Reading a nanobody interface around an exposed arginine of the repressor AllR

What does an arginine in a loop ask of a protein that binds beside it? It carries a positive charge on a long, flexible arm, so an acidic partner is the obvious first answer. The cases below test that answer and others around it. The target is the HTH-type transcriptional repressor AllR from Alteromonadales, possibly one domain of it, and the binder is a nanobody (VHH).

Target sequence: MTNPLKRIQSVERAFSLLEAIAQLGGSARLNQLVEYCELNKTTAHGLLNTLVNLGYAERSETHYTLGARLTTLSEPINFQHQQIRVRFQSI
Starting binder sequence: EVKLVESGGGLVQPGGSLRLSCAASGSIFSFDIMGWYRQTPGKQRDLVADILTDGNTNYGDSVKGRFTISRDNTKNTVYLQMNSLKPEDTAVYYCYGLDEYDNDYWGQGTQVTVSS

Modelled complex:
């Protein structure tokens, strides 16, 4: 009985909340996220507030959506696609 | 019918303090979450702070260390102590409540203006 990898719950829970927003159609209320992720309300609420302050989630009044910072985070995955060569020809 | 009634807004100089109060009128009703949002023209309402029944709190980053939220569950009342006020805190402040059935309740809003 060995578990060589230590998992930090708050990290897992934060990403589960982001994935839950996506799975629930891109916009979700606190209580939907609490039920989906099986978190207590205090834990989910605190983590969502942190994600909003970091820009990985956004609030639209009482709904949570995915934050634009996630797009920035993903850009290196598409880096090869961004190779643009500028050629100058003088005549 | 549940109504949220705010008080305590007004005009204050930078560095000053205000205390907002909000009570749920005529209700034996309880809220899972009570809190405060604020809104400037042309923008949606932003969370300032909220507080759960168990006393756990969350604050927007721009108000941490300057604002303190508290609630009295027996009176269905939430308070916002605002210290070290800045011109950027100028907004309409709305009381908010969330009940156990996922219904939102909003107050009418109170103007806070921080200006010399």
């Amino acid at each position: 009985m060995t578990n060589p990898l230590k998992r930090i719950q708050s990290v897992e829970r934060a990403f589960s909340l982001l994935e839950a927003i996506a799975q629930l159609g891109g916009s979700a209320r606190l209580n939907q996220l609490v039920e989906y992720c099986e978190l207590n309300k205090t834990t989910a609420h605190g983590l969502l507030n942190t994600l909003v302050n970091l820009g990985y989630a956004e609030r639209s009044e009482t709904h949570y959506t995915l934050g634009a910072r996630l797009t920035t985070l993903s850009e290196p995955i598409n880096f090869q696609h961004q190779q643009i060569r500028v050629r100058f020809q003088s005549i | 019918e549940v109504k949220l009634v705010e008080s305590g807004g007004g005009l204050v100089q930078p560095g000053g303090s205000l205390r907002l109060s909000c009570a749920a009128s005529g209700s034996i009703f309880s809220f899972d979450i009570m809190g405060w949002y604020r809104q400037t023209p042309g923008k949606q309402r932003d969370l300032v702070a909220d507080i759960l029944t168990d006393g756990n709190t969350n604050y927007g980053d721009s108000v941490k260390g300057r604002f303190t939220i508290s609630r009295d569950n027996t009176k269905n009342t939430v308070y916002l102590q605002m210290n070290s006020l800045k011109p950027e805190d100028t907004a309409v402040y709305y009381c908010y409540g969330l009940d156990e059935y996922d219904n939102d309740y909003w107050g009418q809003g109170t103007q806070v203006t921080v200006s010399s």

Numbering is sequential along each chain shown, not an antibody scheme. Every structure and every outcome here is computed; nothing has been measured.

The arginine is the target's R29. In the starting model, two acids of the binder's CDR3 loop, D102 and D104, form salt bridges with it. D102 also hydrogen-bonds to the target's N31. Across the target's helices, binder D32 pairs with K41, D50 and D54 hydrogen-bond to H45 and T42, L52 packs against both of those residues, and N58 packs against N49. At the other edge, binder framework residues Y37, Q44, R45 and L47 meet the target's strand and loop at R59, S60 and E61, while Y96 and W106 pack against T62.

Each variant starts from the running best, the best design so far.

1. F31 lies in CDR1 and has no steady contact with the target. The mutation is F31L, which trades an aromatic ring for a smaller nonpolar side chain. Does a residue that touches nothing matter?
Result: Computed binding goes down, and the running best stays. The model no longer gives a reliable placement for L31. The contacts do not explain the drop; an indirect effect on the loop is possible.

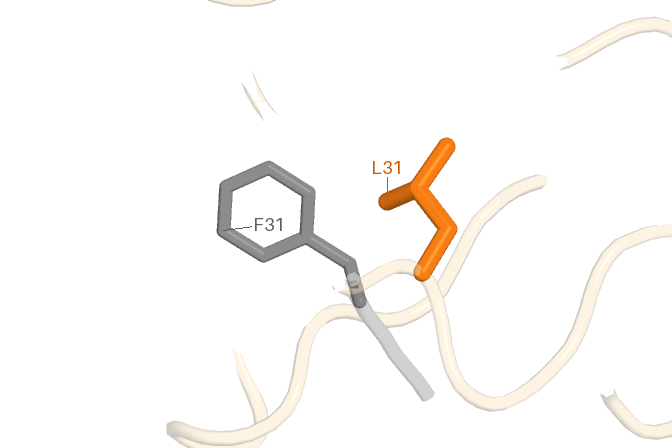
Close-up of F31L, with the old side chain in gray and the new one in orange; no target residue, which would be blue, is close enough to be drawn. These views use one predicted model apiece and draw its polar contacts as dashes; the discussion ignores those that don't recur across predictions.

2. The next variant is D32W + D102E. In the running best, D32 forms a salt bridge with the target's K41, and D102 holds R29 through a salt bridge and a backbone hydrogen bond while also reaching N31. One mutation removes a charge; the other keeps it on a longer side chain. Can the site absorb both?
Result: Computed binding goes far down, so the running best is unchanged. Neither new residue has a dependable modelled position. Losing the negative charge opposite K41 probably hurts, but the two mutations cannot be separated.

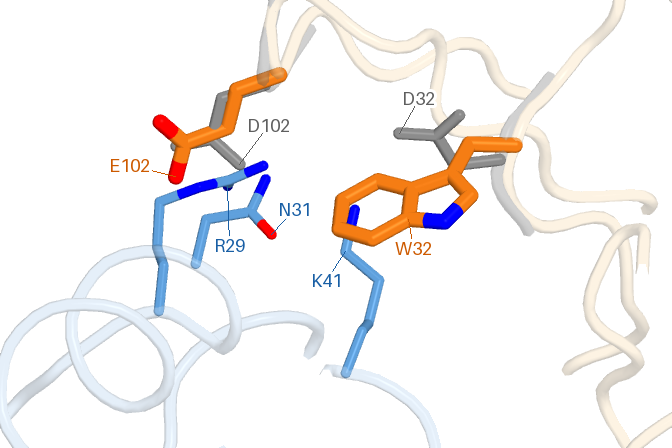
Close-up of D32W and D102E, laid onto the earlier design's pose, with target residues R29, N31 and K41.

3. Consider T57D + N58V + L98S. T57 has no steady target contact, N58 packs against the target's N49, and L98 in CDR3 only grazes R29 and N31. What happens when CDR2 gains an acid and a nonpolar side chain while CDR3 loses one?
Result: Computed binding goes up, and this variant becomes the running best. V58 now packs against both H45 and N49. D57 still lacks a steady contact, and S98 makes only slight contact with R29. Elsewhere, binder D50 gains a salt bridge with R59, and N56 a hydrogen bond to H45. Valine's nonpolar surface may suit the packing at 58, though the three mutations share the credit.

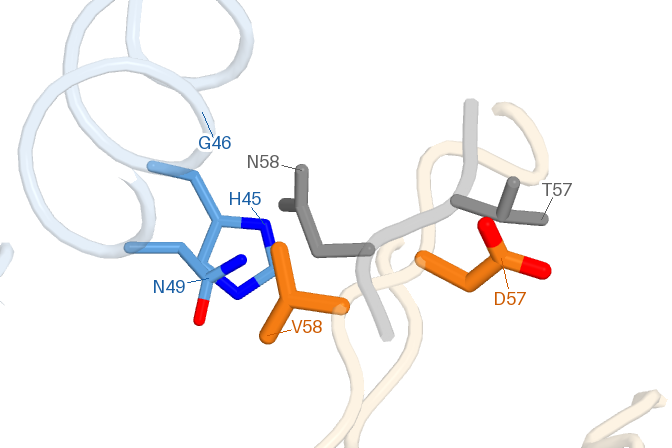
Close-up of T57D and N58V, with target residues H45, G46 and N49.

4. D104 forms a salt bridge with the target's R29. The mutation D104P replaces that acid with an uncharged, rigid residue. Can other contacts make up for it?
Result: Computed binding goes down, and the running best holds. P104 packs against T62. Binder E100 gains a backbone hydrogen bond to N31, and the D102 side chain gains hydrogen bonds to the backbones of L30 and N31. Against that, Q44 loses its hydrogen bond to S60, and R45 loses its backbone hydrogen bond to E61 and its packing there. The likely cost is the missing charge opposite R29.

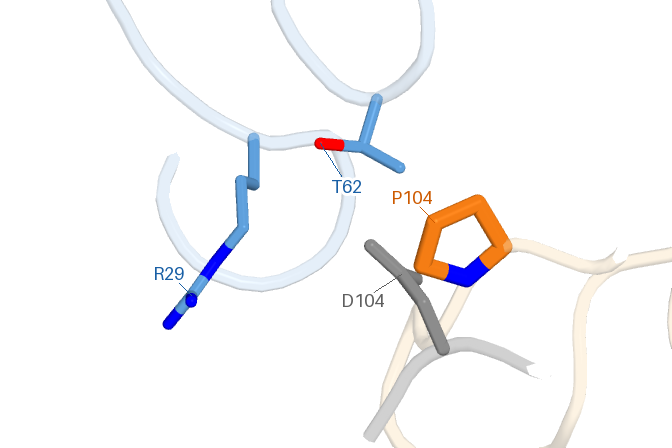
Close-up of D104P, with target residues R29 and T62.

5. S98 is small and makes only slight contact with the target's R29. S98W puts the largest natural side chain in its place. Does an aromatic ring beside an arginine help?
Result: Far down goes computed binding, and the variant is set aside. The model cannot place W98 with any confidence. Tryptophan is probably too bulky for this spot.

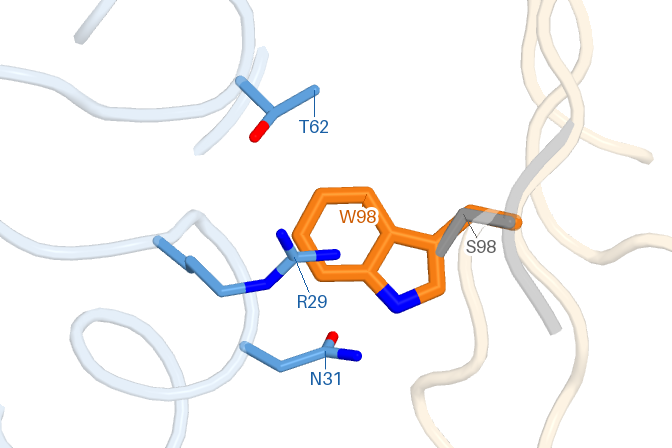
Close-up of S98W, laid onto the earlier design's pose, with target residues R29, N31 and T62.

6. Now take L52D + N56D + D104E. L52 packs against the target's K41, T42 and H45; N56 packs against T42 and hydrogen-bonds to H45; D104 forms the salt bridge with R29. Two CDR2 residues become acids, and one CDR3 acid grows longer. Does more negative charge pay?
Result: Computed binding goes far down, leaving the running best in place. The whole pose shifts. D52 packs against T42 and H45 and hydrogen-bonds to H45, D56 packs against G46, and E104 has no steady contact. I33 gains packing on L30 and H45, and Y37 on T62, but the salt bridges from D32 to K41 and R45 to E61 disappear, as does Q44's hydrogen bond to S60. A charged residue is probably a poor replacement for nonpolar L52, though no single mutation can be blamed.

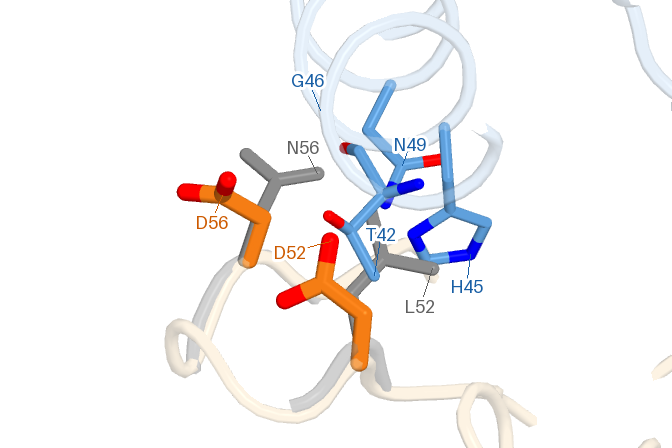
Close-up of L52D and N56D, with the old binder laid onto the new pose and target residues T42, H45, G46 and N49.

7. V58T + D104W changes both loops. V58 packs against the target's H45 and N49, and D104 pairs with R29. Threonine is close to valine in size but more polar; tryptophan is large and uncharged. Is the arginine content with a ring instead of an acid?
Result: Computed binding goes far down, and the running best remains. Neither T58 nor W104 is placed reliably. The lost charge at 104 is a plausible cause, but V58T may contribute.

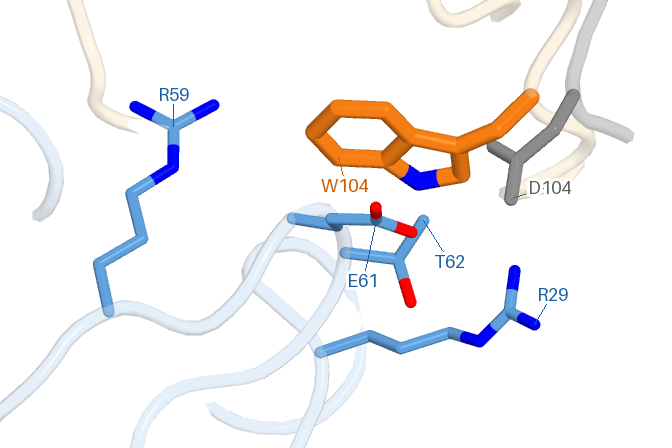
Close-up of D104W, with target residues R29, R59, E61 and T62.

8. The variant V58E + Y96D adds two acids. V58 packs against the target's H45 and N49, and Y96 packs against T62. Can charge stand in for packing at these positions?
Result: It seems not, since computed binding goes far down and the running best is kept. The model finds no trustworthy position for E58 or D96. Placing a charge where valine packs is a likely penalty, with the share of each mutation unknown.

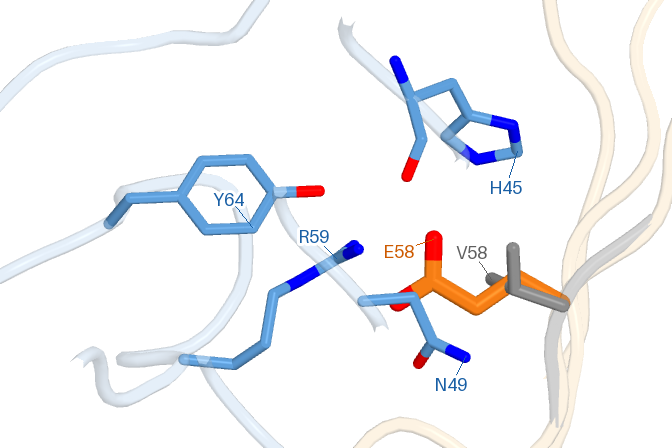
Close-up of V58E, laid onto the earlier design's pose, with target residues H45, N49, R59 and Y64.

9. Here Y96D returns, paired with D50F. Binder D50 hydrogen-bonds to the target's H45 and forms a salt bridge with R59, while Y96 packs against T62. What if a ring replaces the acid at 50?
Result: Computed binding goes far down again, and nothing is carried forward. Both F50 and D96 lack a credible placement. Phenylalanine cannot pair with the charge on R59, which may be part of the loss.

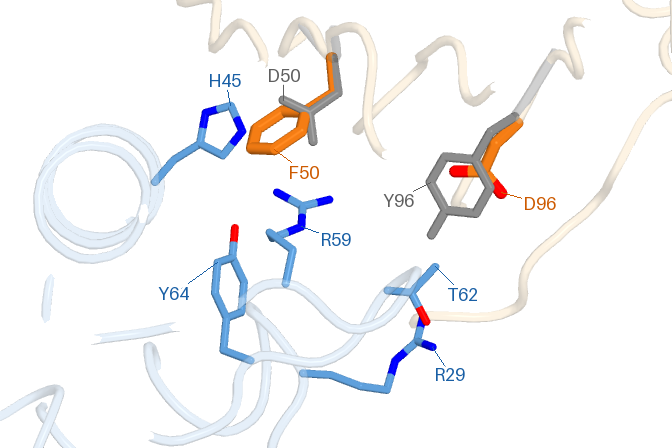
Close-up of D50F and Y96D, laid onto the earlier design's pose, with target residues R29, H45, R59, T62 and Y64.

10. D50Y + S98D tries another ring at 50, this time with a polar hydroxyl, and sets a new acid at 98, where serine lightly touches the target's R29. D50 still contacts H45 and R59 beforehand. Does the hydroxyl, or the extra acid near R29, rescue the swap?
Result: Computed binding goes far down, and the running best stands. Y50 and D98 are both left without a clear modelled position. Tyrosine, like phenylalanine, lacks the charge to pair with R59, though S98D is not ruled out as a cause.

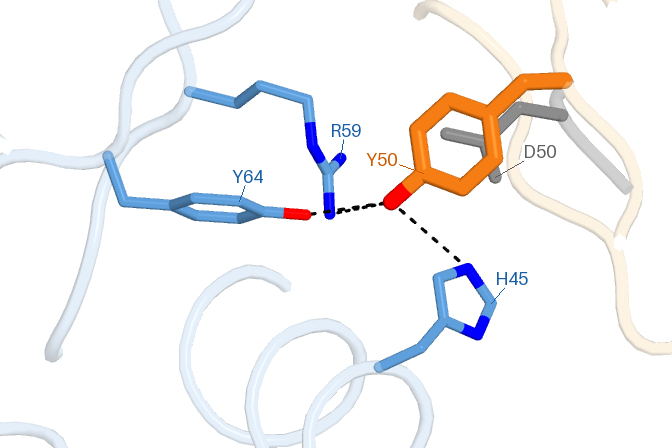
Close-up of D50Y, with target residues H45, R59 and Y64.

11. D102 has the densest contacts with the target's R29: a salt bridge, packing and a backbone hydrogen bond, plus a hydrogen bond to N31. D102L, made alone, offers a nonpolar side chain of similar size. How much rests on the acid?
Result: A great deal, by this prediction: computed binding goes far down, and the running best is retained. L102 has no reliable placement. Leucine can neither pair with R29's charge nor hydrogen-bond through its side chain.

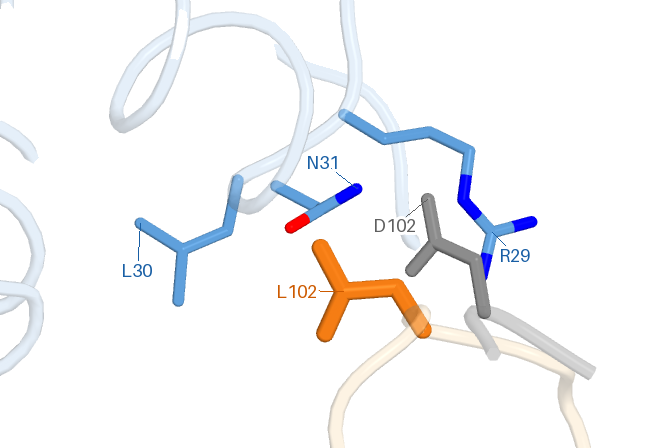
Close-up of D102L, with target residues R29, L30 and N31.

12. N56 packs against the target's T42 and hydrogen-bonds to H45. The single mutation N56H brings in a larger aromatic ring that is still polar. Does the target's own histidine accept another beside it?
Result: Computed binding goes up, and N56H joins the running best. H56 keeps both earlier contacts and adds packing against H45. Binder D32 gains a hydrogen bond to N31, and Y59 a backbone hydrogen bond to N49. The ring's extra surface probably helps while its polar atoms preserve the hydrogen bond.

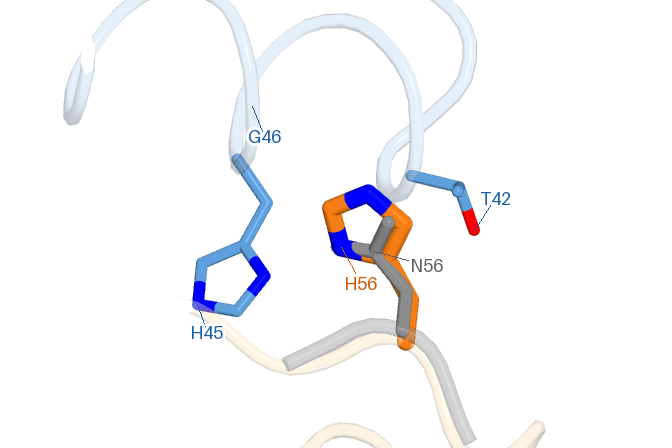
Close-up of N56H, with target residues T42, H45 and G46.

13. Y96Q + Y101K removes two aromatic rings from CDR3. Y96 packs against the target's T62, and Y101 has no steady target contact. Is the packing at T62 worth keeping?
Result: Computed binding goes up, making this variant the new running best. Q96 makes only light contact with T62, W106 stops packing there, and K101 still has no steady contact. In exchange, S98 gains a hydrogen bond to R29, and D104 gains a hydrogen bond to T62 and packing against it. The smaller Q96 may leave D104 more room, but the two mutations are not separated.

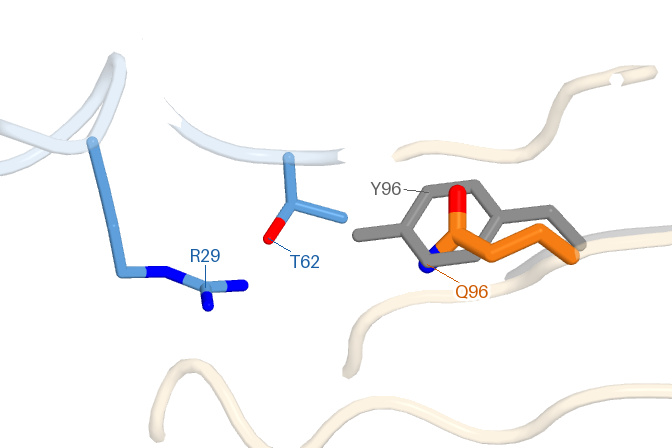
Close-up of Y96Q, with target residues R29 and T62.

14. H56N + V58N restores the starting residues at both CDR2 positions. H56 packs against the target's T42 and H45 and hydrogen-bonds to H45; V58 packs against H45 and N49. Are they still worth having in the new background?
Result: Computed binding goes down, so both stay in the running best. N56 keeps its hydrogen bond to H45 but packs only against T42. N58 hydrogen-bonds to N49 and packs there, without touching H45. Y59's backbone hydrogen bond to N49 and D61's packing on N53 are also lost. Reduced packing against H45 is the likely cost.

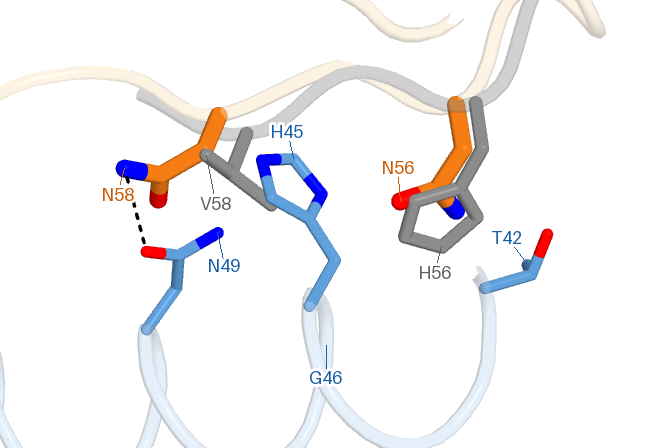
Close-up of H56N and V58N, with target residues T42, H45, G46 and N49.

15. D57T + V58N + S98L restores three starting residues at once. D57 lightly touches the target's H45, V58 packs against H45 and N49, and S98 hydrogen-bonds to R29. Do the old residues still fit?
Result: Computed binding goes far down, and the running best is unchanged. None of the three is modelled in a dependable position. Leucine's side chain cannot replace serine's hydrogen bond to R29, one possible reason among several.

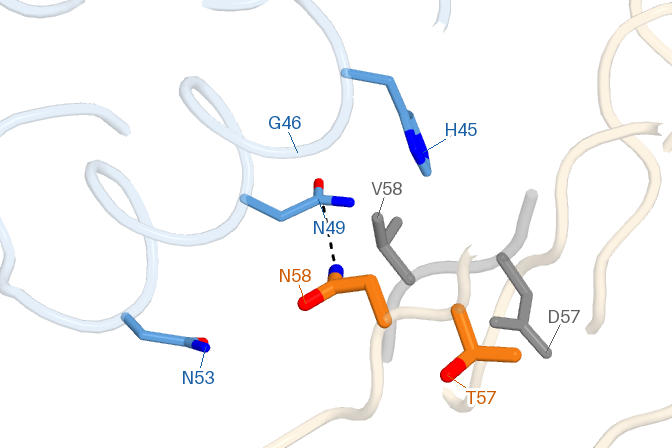
Close-up of D57T and V58N, with target residues H45, G46, N49 and N53.

16. H56N + V58N + Q96Y repeats an earlier pair and adds one mutation. H56 and V58 have the contacts given before, and Q96 only skims the target's T62. Does a tyrosine at 96 soften the loss from the pair?
Result: No, computed binding goes far down, a larger fall than for the pair alone, and the running best stays. Y96 packs against T62, as does W106, and R45 gains a backbone hydrogen bond to E61. N56 and N58 behave as they did in the pair, while D32's hydrogen bond to N31, Y59's to N49 and D61's packing on N53 vanish. The comparison counts against tyrosine at 96 in this background, though the added packing gives no clear reason.

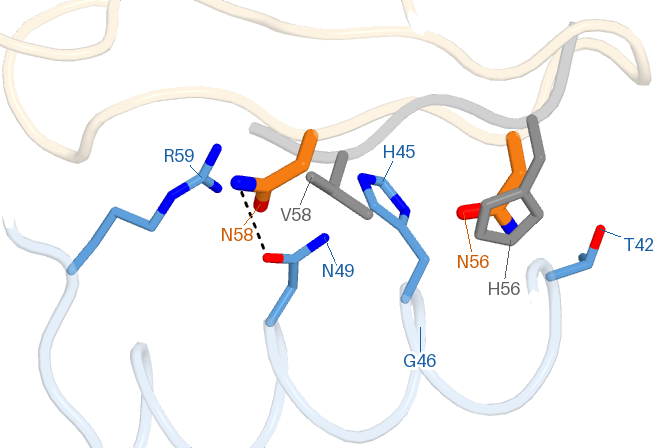
Close-up of H56N and V58N, with target residues T42, H45, G46, N49 and R59.

17. I33H + L52D + D57S makes three CDR positions more polar or changes their charge. I33 packs against the target's L30, L52 against K41 and H45, and D57 lightly touches H45. Can polar groups take over nonpolar packing here?
Result: Computed binding goes far down, and the running best is kept. No confident position emerges for H33, D52 or S57. Replacing nonpolar I33 and L52 probably costs packing, but the shares are unknown.

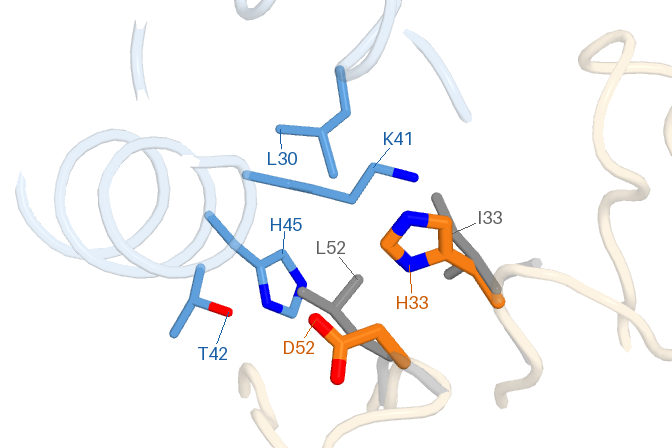
Close-up of I33H and L52D, laid onto the earlier design's pose, with target residues L30, K41, T42 and H45.

18. D104 now does more than at the start: it forms a salt bridge with the target's R29 and both hydrogen-bonds to and packs against T62. D104I keeps bulk but drops the charge. Is packing enough?
Result: Computed binding goes down, and the running best stands. I104 packs against R29 and T62, Q44 regains its hydrogen bond to S60, and W106 packs on T62. Lost are S98's hydrogen bond to R29, Y59's backbone hydrogen bond to N49 and D61's packing on N53. As with proline, the missing charge opposite R29 is the likeliest reason.

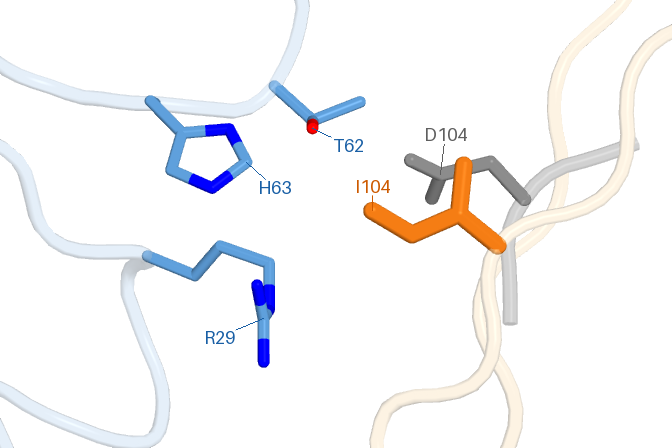
Close-up of D104I, with target residues R29, T62 and H63.

The overall best is therefore the variant that introduced Y96Q + Y101K, which also carries T57D, N58V, L98S and N56H. Its computed binding is far above that of the starting design, and its interface is modelled with confidence.

Final binder sequence: EVKLVESGGGLVQPGGSLRLSCAASGSIFSFDIMGWYRQTPGKQRDLVADILTDGHDVYGDSVKGRFTISRDNTKNTVYLQMNSLKPEDTAVYYCQGSDEKDNDYWGQGTQVTVSS

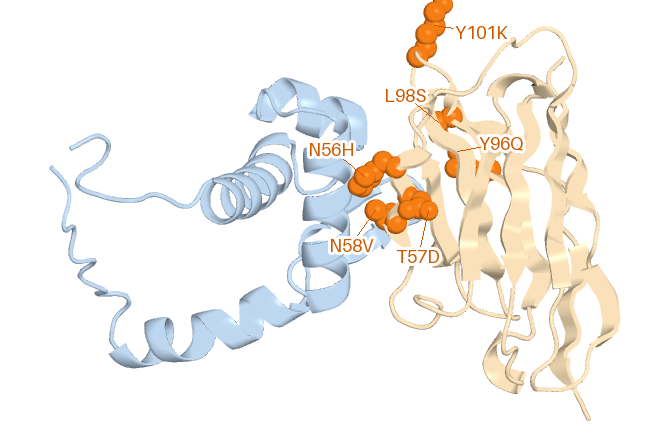
The whole final complex, with the target in pale blue, the binder in pale orange and the side chains that differ from the start as orange spheres.

What does this target want from a binder? Above all, the predictions favor acids facing its arginines. D102 is the clearest case: leucine alone is very costly there, and even glutamate fails, though only alongside D32W. D104 should also stay aspartate, since proline and isoleucine each lower computed binding alone; tryptophan and glutamate fail in company. D50, facing R59, tolerates neither ring tried, but both came with other mutations.

Around the target's H45, the predictions favor histidine at 56, supported by a single mutation, and nonpolar side chains at 52 and 58. Leucine and valine serve there, while aspartate at 52 and asparagine, threonine or glutamate at 58 appear only in losing combinations.

Near R29, position 98 favors a small residue: tryptophan alone is very costly, while leucine and aspartate are less clearly judged. At 96, glutamine is preferred to tyrosine in the one background that isolates the swap. F31 is worth keeping despite its lack of contact. The effects of D57 and K101 remain unseparated, and the framework contacts of Y37, R45 and L47 were never varied.

Avoid, then, removing the acids that face R29, crowding position 98, or placing charge where L52 and V58 pack. More contacts alone do not guarantee a better prediction.